Designing a nanobody against a Rheinheimera DUF167 protein

The target is a DUF167 family protein from Rheinheimera, or possibly one domain of it.

Target sequence: MLKPLPGGGFELRLYIQPGASRDQLVGLHDGAIKIAIKAPPVDGKANAYLQQLLADWFGVRKNQLQLVRGELNRQKTWHVAPPCQVPPEFSPYLEAL

Starting nanobody sequence: QVQLVETGGGLVQAGGSLRLSCVASGGTVSTLRMGWFRQAPGKERDFVAGIFGGDGSTYYQDSVKGRFTISRDNAKNTVYLQMNSLKPEDTAVYYCKAIKVTRGVHPIFEKVWGRGTLVTVSS

Computed backbone of the complex, before any changes:
Amino acid sequence: MLKPLPGGGFELRLYIQPGASRDQLVGLHDGAIKIAIKAPPVDGKANAYLQQLLADWFGVRKNQLQLVRGELNRQKTWHVAPPCQVPPEFSPYLEAL
Amino acid sequence: QVQLVETGGGLVQAGGSLRLSCVASGGTVSTLRMGWFRQAPGKERDFVAGIFGGDGSTYYQDSVKGRFTISRDNAKNTVYLQMNSLKPEDTAVYYCKAIKVTRGVHPIFEKVWGRGTLVTVSS
């Protein structure tokens, strides 16, 4: 689930599969966007890896990504600060306002 | 598959200018997310400048703002880094980076690096 925020930017609800062979958008899991990532299933490493991956994927700076929920969970909520655009492959998950 | 080739590195005196080029093949720079990074001896690879796919918005590391300009030429499938007012601390191997996301039902995210081009700034 990708949701526009009132002040600009987006909220990302993600379900993370660590230890994958590729960084890959997989679909939906319980209303969260399921992403497989290459990082090992160690929470600190997975969060740092994911921050950089999301920055690269959205074409934004690393400090525009903030983990707001799920530090120790597979289900994580991130905010992407503006300026930013929705990558085309995420468009199917964009919620209407 | 995307391949990146950097050119334009060399030796330059402090205060001088240099333009780096990154030619992409196997991909289109207007749809790729592109950037320049650098690695000084004994240091980790560090961000310099980026350009977004689509709208072409640019962003820079603070230490190079006002001196460096990233741009792209879609007709030549090339991304540039214009480096002005060069300082000895700008000495590094400069790398071009591209982000590719495969099409399909389950897109795969990939990053691609060029081989690098050496920039040496003498005092």

The site on the target combines a strand and adjoining loop (Arg22 to Gly27), a helix and the loop after it (Tyr49 to Arg61), and the stretch from Gln85 to Glu89. Residues are numbered sequentially along each chain, not by an antibody scheme. All structures, and all verdicts on whether binding rises, falls or holds, come from computation rather than measurement. Each step modifies the working design, the best nanobody up to that point.

The first replacement is F52N in CDR2, where Phe52 rests against the target's Gly59. The variant ranks far better and becomes the working design. Asn52 makes a hydrogen bond to the backbone of Gly59. Glycine offers a ring little to pack against but leaves its backbone accessible, which probably suits a short amide.

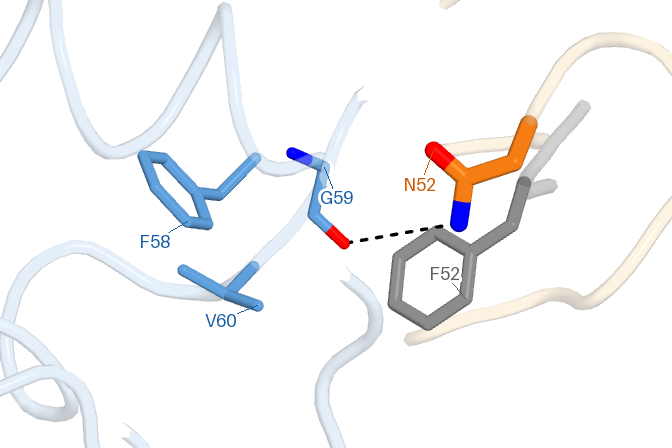
F52N beside target Phe58, Gly59 and Val60, with the old side chain gray, the new one orange and target residues blue. Dashes in these pictures mark polar contacts in a single prediction; only those that persist from model to model count as bonds in the text.

Next comes F109L in CDR3. Phe109 forms a backbone hydrogen bond with the target's Asp23 and packs against Asp23, Leu53, Asp56 and Trp57. Predicted affinity increases, and the leucine is kept. It retains the backbone bond and the packing on Leu53 and Trp57, although the nanobody's Val101 loses contact with Trp57. The smaller side chain may fit this hydrophobic patch more comfortably.

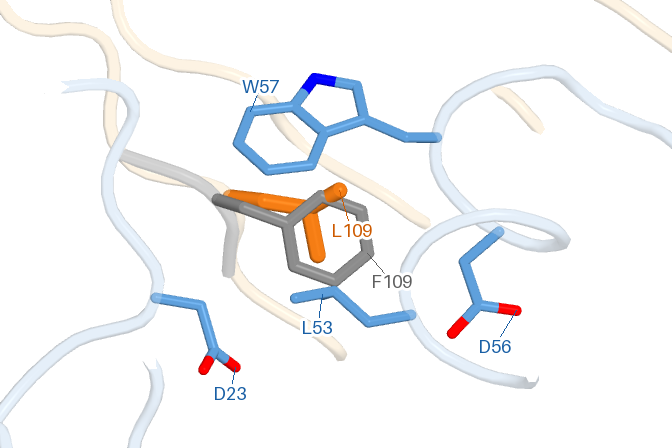
F109L with target Asp23, Leu53, Asp56 and Trp57.

Step 3 combines R33V, H106F and L109N. Arg33, in CDR1, lies against the target's Trp57, bonds to its backbone and pairs with Glu89. His106, in CDR3, packs on and hydrogen-bonds to target Gln24 and Val26, while Leu109 covers the hydrophobic patch. The variant ranks far worse and is discarded. No reliable binding pose emerges. Lost hydrogen bonds and a polar group on the patch are both plausible causes.

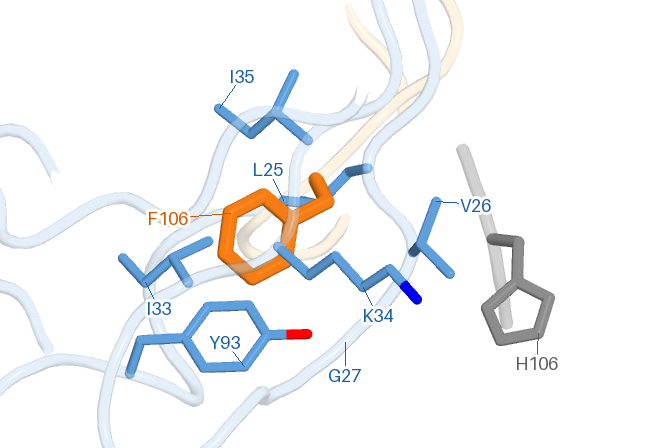
H106F, with the variant superimposed on the earlier design's pose, near target Leu25, Val26 and Gly27.

Step 4 makes N52G, T102D and P107I. Asn52 holds the bond to target Gly59, Thr102 in CDR3 has no stable contact, and Pro107 pairs backbone to backbone with target Leu25 while packing on Leu25 and Glu89. This combination underperforms badly in silico. Ile107 reproduces the proline's contacts and Asp102 stays unengaged, but Gly52 loses hold of the target, and several other contacts shift. The missing asparagine bond is a reasonable suspect, though it is not tested alone.

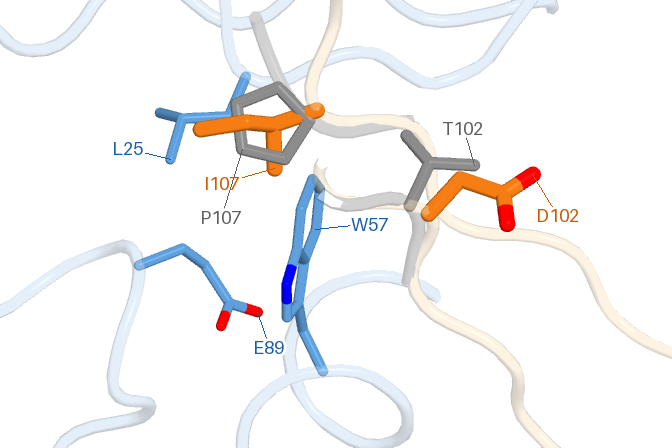
P107I and T102D with target Leu25, Trp57 and Glu89.

I99H, V101H and H106V follow, all in CDR3. Ile99 packs on the target's Asp56, Val101 on Glu89, and His106 lies along the strand. Together they are predicted to weaken binding greatly, so the working design stands. The model finds no dependable pose. Two bulky histidines may crowd the interface, and valine cannot make a side-chain hydrogen bond to the strand.

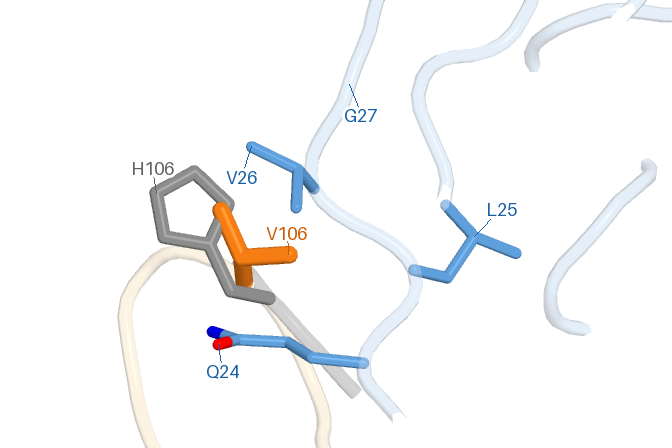
H106V beside target Gln24, Leu25, Val26 and Gly27.

In step 6, D55E lengthens a CDR2 aspartate that hydrogen-bonds to the target's Gln85. Predicted affinity is essentially unchanged, and Asp55 stays. Glu55 makes no lasting contact, which suggests that the bond contributes little.

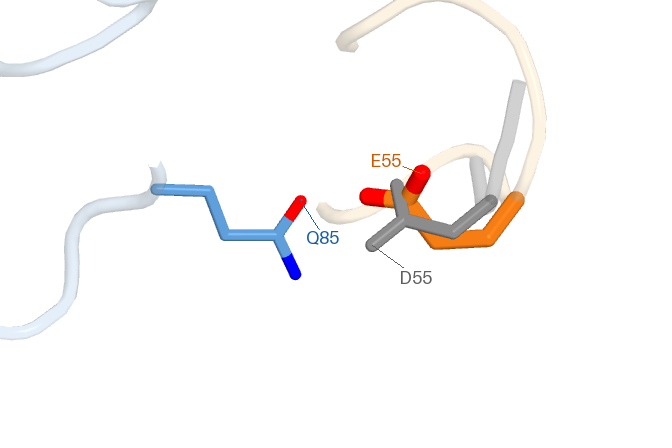
D55E and target Gln85.

R33K exchanges one positive residue for another, replacing the arginine that engages target Trp57 and Glu89. The variant ranks far worse and is dropped. It has no trustworthy pose, so charge alone is evidently insufficient. Arginine's flat guanidinium group can both pack and donate several hydrogen bonds, a combination that lysine probably cannot match here.

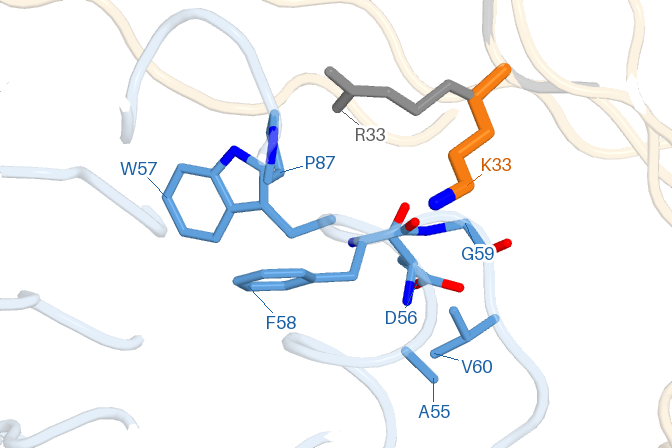
R33K, with the variant superimposed on the earlier design's pose, near target Asp56, Trp57, Phe58 and Gly59.

With D55N, the aspartate bonded to target Gln85 keeps its size but loses its charge. The variant ranks about the same and is not adopted. Asn55 only grazes Gln85, again implying that little depends on this contact.

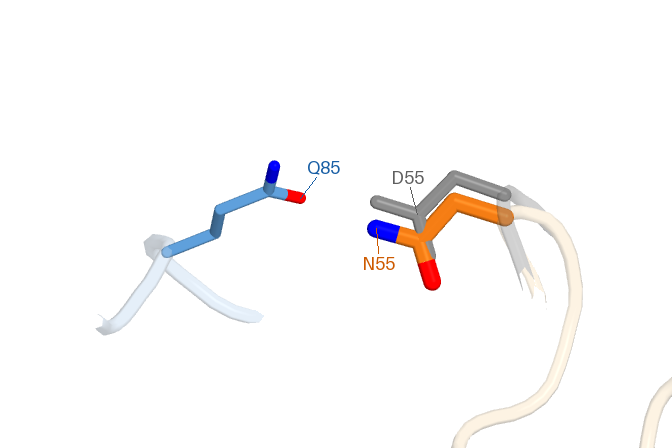
D55N and target Gln85.

Step 9 brings together N52Q, I99V and K111Y. Asn52 bonds to target Gly59 and Ile99 packs on Asp56. Lys111, in CDR3, began in a salt bridge with Asp56 but now only brushes target Asp23, Tyr49 and Asp56. Predicted affinity decreases sharply, and none of the three is kept. Val99 still touches Asp56, and Tyr111 packs on and hydrogen-bonds to it, but Gln52 loses the bond to Gly59. The longer amide may be misplaced, and tyrosine also removes a positive charge beside two aspartates.

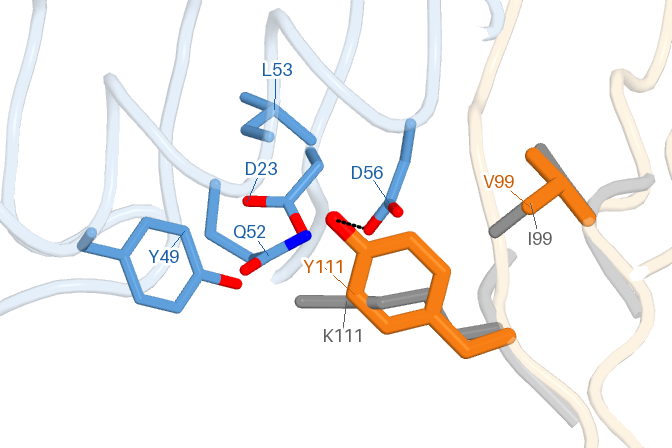
K111Y and I99V with target Asp23, Tyr49, Gln52, Leu53 and Asp56.

Y59I alters the nanobody's Tyr59, a CDR2 residue that in the working design lies across target Gly59, Val60 and Arg61. The variant underperforms in silico, so tyrosine stays. Ile59 reaches Val60 and Arg61 but not Gly59. A broad ring probably covers this loop better than a branched chain does.

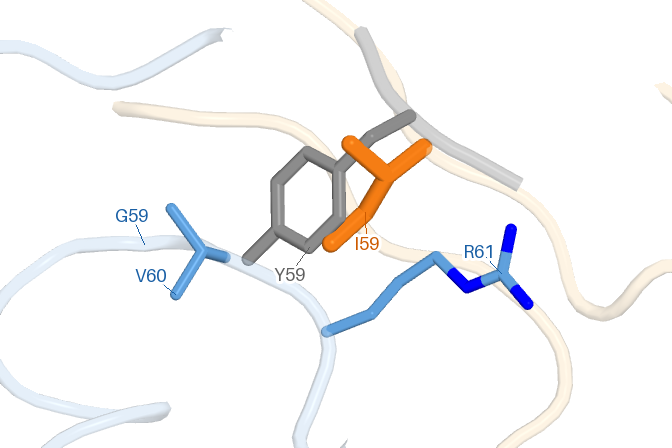
Y59I against target Gly59, Val60 and Arg61.

Step 11 applies N52E, I99N and K111Y to the residues that respectively bond to target Gly59, pack on Asp56 and skim the area around Asp23. The result ranks far worse and is set aside. No convincing pose is found. Glutamate lacks asparagine's side-chain hydrogen-bond donor, and the set makes the nanobody more negative opposite acidic residues, but the individual effects cannot be separated.

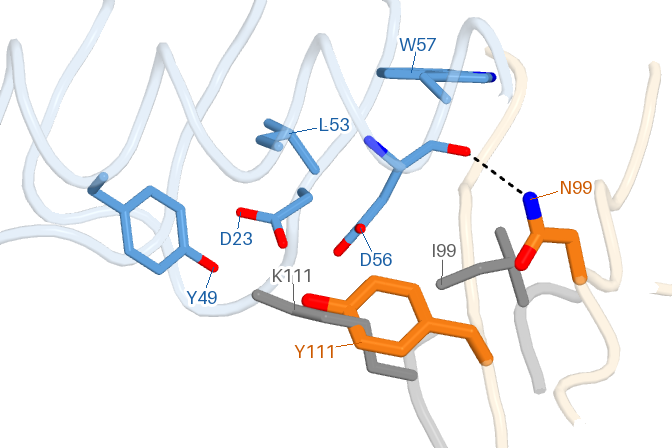
K111Y and I99N with target Asp23, Tyr49, Leu53, Asp56 and Trp57.

V101Q puts a longer, polar residue in place of the valine that packs on the target's Glu89. It is predicted to weaken binding greatly, and valine is retained. Gln101 keeps the packing and even adds a hydrogen bond to Glu89, while the nanobody's Lys65 comes near the like-charged target Arg61. These contacts do not readily explain so large a loss, but the position may need a compact side chain.

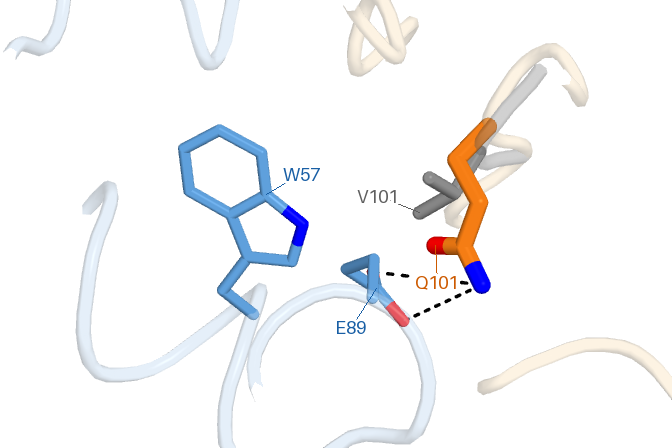
V101Q with target Trp57 and Glu89.

Y59T substitutes a small polar residue for the tyrosine spanning target Gly59 to Arg61. Predicted affinity decreases, leaving the working design as it was. Thr59 has no stable contact. Salt bridges appear from the nanobody's Arg103 to target Glu89 and from Lys111 to Asp56, but apparently do not make up for the ring.

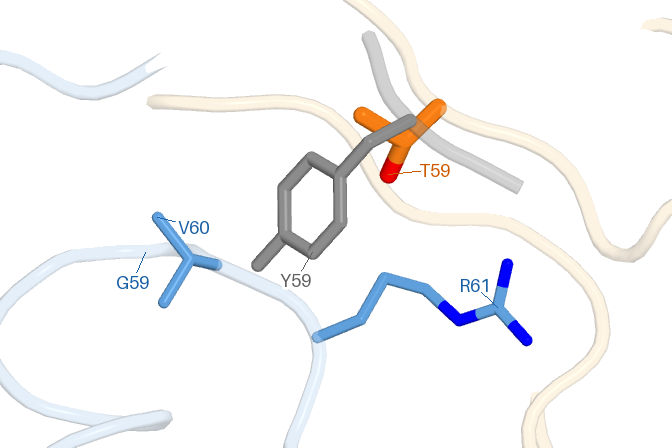
Y59T beside target Gly59, Val60 and Arg61.

Step 14 combines T31N, V101T and K111R. Thr31 in CDR1 makes no consistent contact, Val101 packs on target Glu89, and Lys111 lightly touches Asp23, Tyr49 and Asp56. The variant outperforms the working design in silico and takes its place. Arg111 forms salt bridges with both aspartates and a hydrogen bond with Tyr49. Thr101, similar in shape to valine, packs on Trp57 and Glu89 and hydrogen-bonds to the latter. Asn31 stays unengaged, and the nanobody's Lys65 approaches target Arg61. The new contacts at 101 and 111 probably explain the gain, though neither replacement is tested alone.

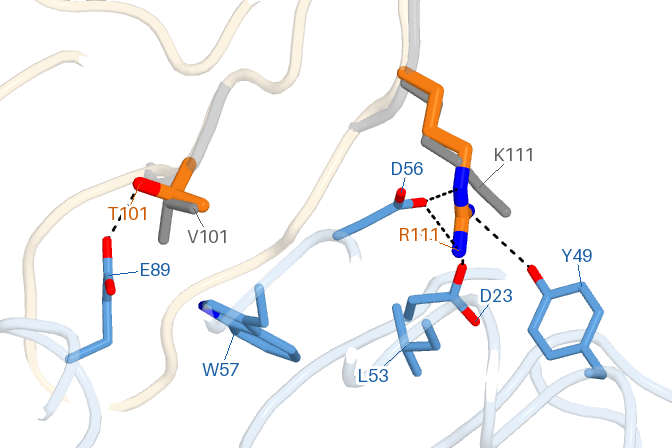
K111R and V101T with target Asp23, Tyr49, Asp56, Trp57 and Glu89.

D55T, I99H and I108D come next. Asp55 bonds to target Gln85, Ile99 packs on Asp56, and Ile108 in CDR3 rests on Arg22 and Gln24. This variant ranks far worse and is not carried forward. Its pose cannot be modelled with confidence. Since position 55 tolerated other replacements, suspicion falls more on the loss of the two isoleucines.

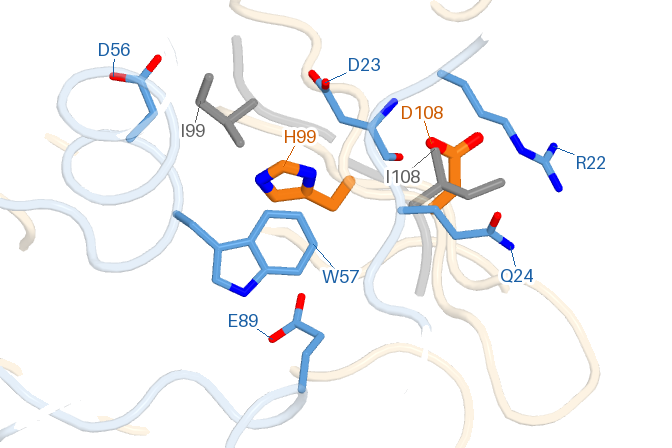
I108D and I99H with target Arg22, Asp23, Gln24, Asp56 and Trp57.

Step 16 makes Y59S, R103S and I108E. Tyr59 covers target Gly59 to Arg61, Arg103 in CDR3 grazes Pro88, and Ile108 packs on Arg22 and Gln24. The set is predicted to weaken binding and is rejected. Glu108 preserves the packing and adds a salt bridge to Arg22 and a hydrogen bond to Gln24. However, Ser59 touches only Arg61, Ser103 has no stable contact, and the nanobody's Arg33 shifts its packing from target Trp57 to Gly59. Losing the tyrosine may outweigh the gains, in line with the two single replacements there.

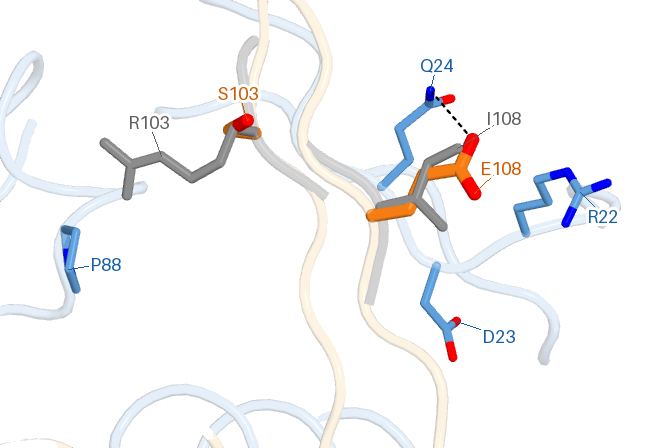
I108E and R103S with target Arg22, Asp23, Gln24 and Pro88.

The best design overall is that of step 14, carrying T31N, F52N, V101T, F109L and K111R. It ranks far better than the starting nanobody, and its interface is predicted with confidence.

Final sequence: QVQLVETGGGLVQAGGSLRLSCVASGGTVSNLRMGWFRQAPGKERDFVAGINGGDGSTYYQDSVKGRFTISRDNAKNTVYLQMNSLKPEDTAVYYCKAIKTTRGVHPILERVWGRGTLVTVSS

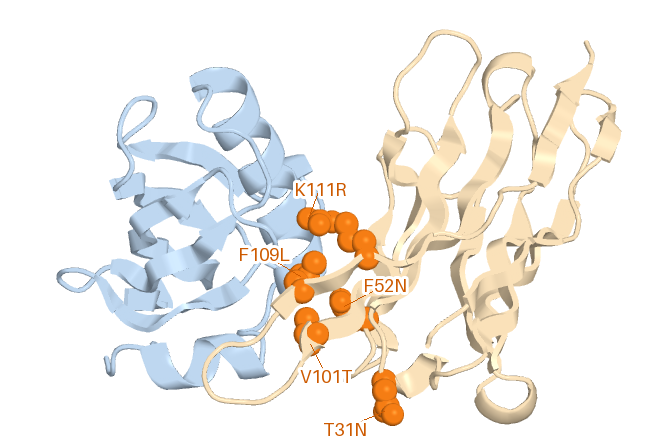
The whole final complex, with the target pale blue, the nanobody pale orange and side chains that differ from the start as orange spheres.

Against this target, the predictions favor a CDR3 whose His106, Pro107 and Leu109 make backbone hydrogen bonds along target Asp23 to Leu25, with leucine rather than phenylalanine at 109 covering Leu53 and Trp57. The target's Asp56 is met by the nanobody's Lys97, Ile99 and Arg111, the last also reaching Asp23. Position 101 appears to need a small branched residue beside target Trp57 and Glu89. Outside CDR3, the predictions favor arginine at 33 against Trp57, asparagine at 52 for the backbone of target Gly59, and tyrosine at 59 across the target loop ending at Arg61. Position 55 is comparatively indifferent.

The replacements to avoid, on the same computed evidence, are lysine at 33, glutamine at 101 and smaller residues at 59. Changes at 99, 106, 107 and 108 appear only in unsuccessful combinations, so the case for keeping those residues is less direct. An added hydrogen bond or salt bridge does not by itself ensure higher predicted affinity.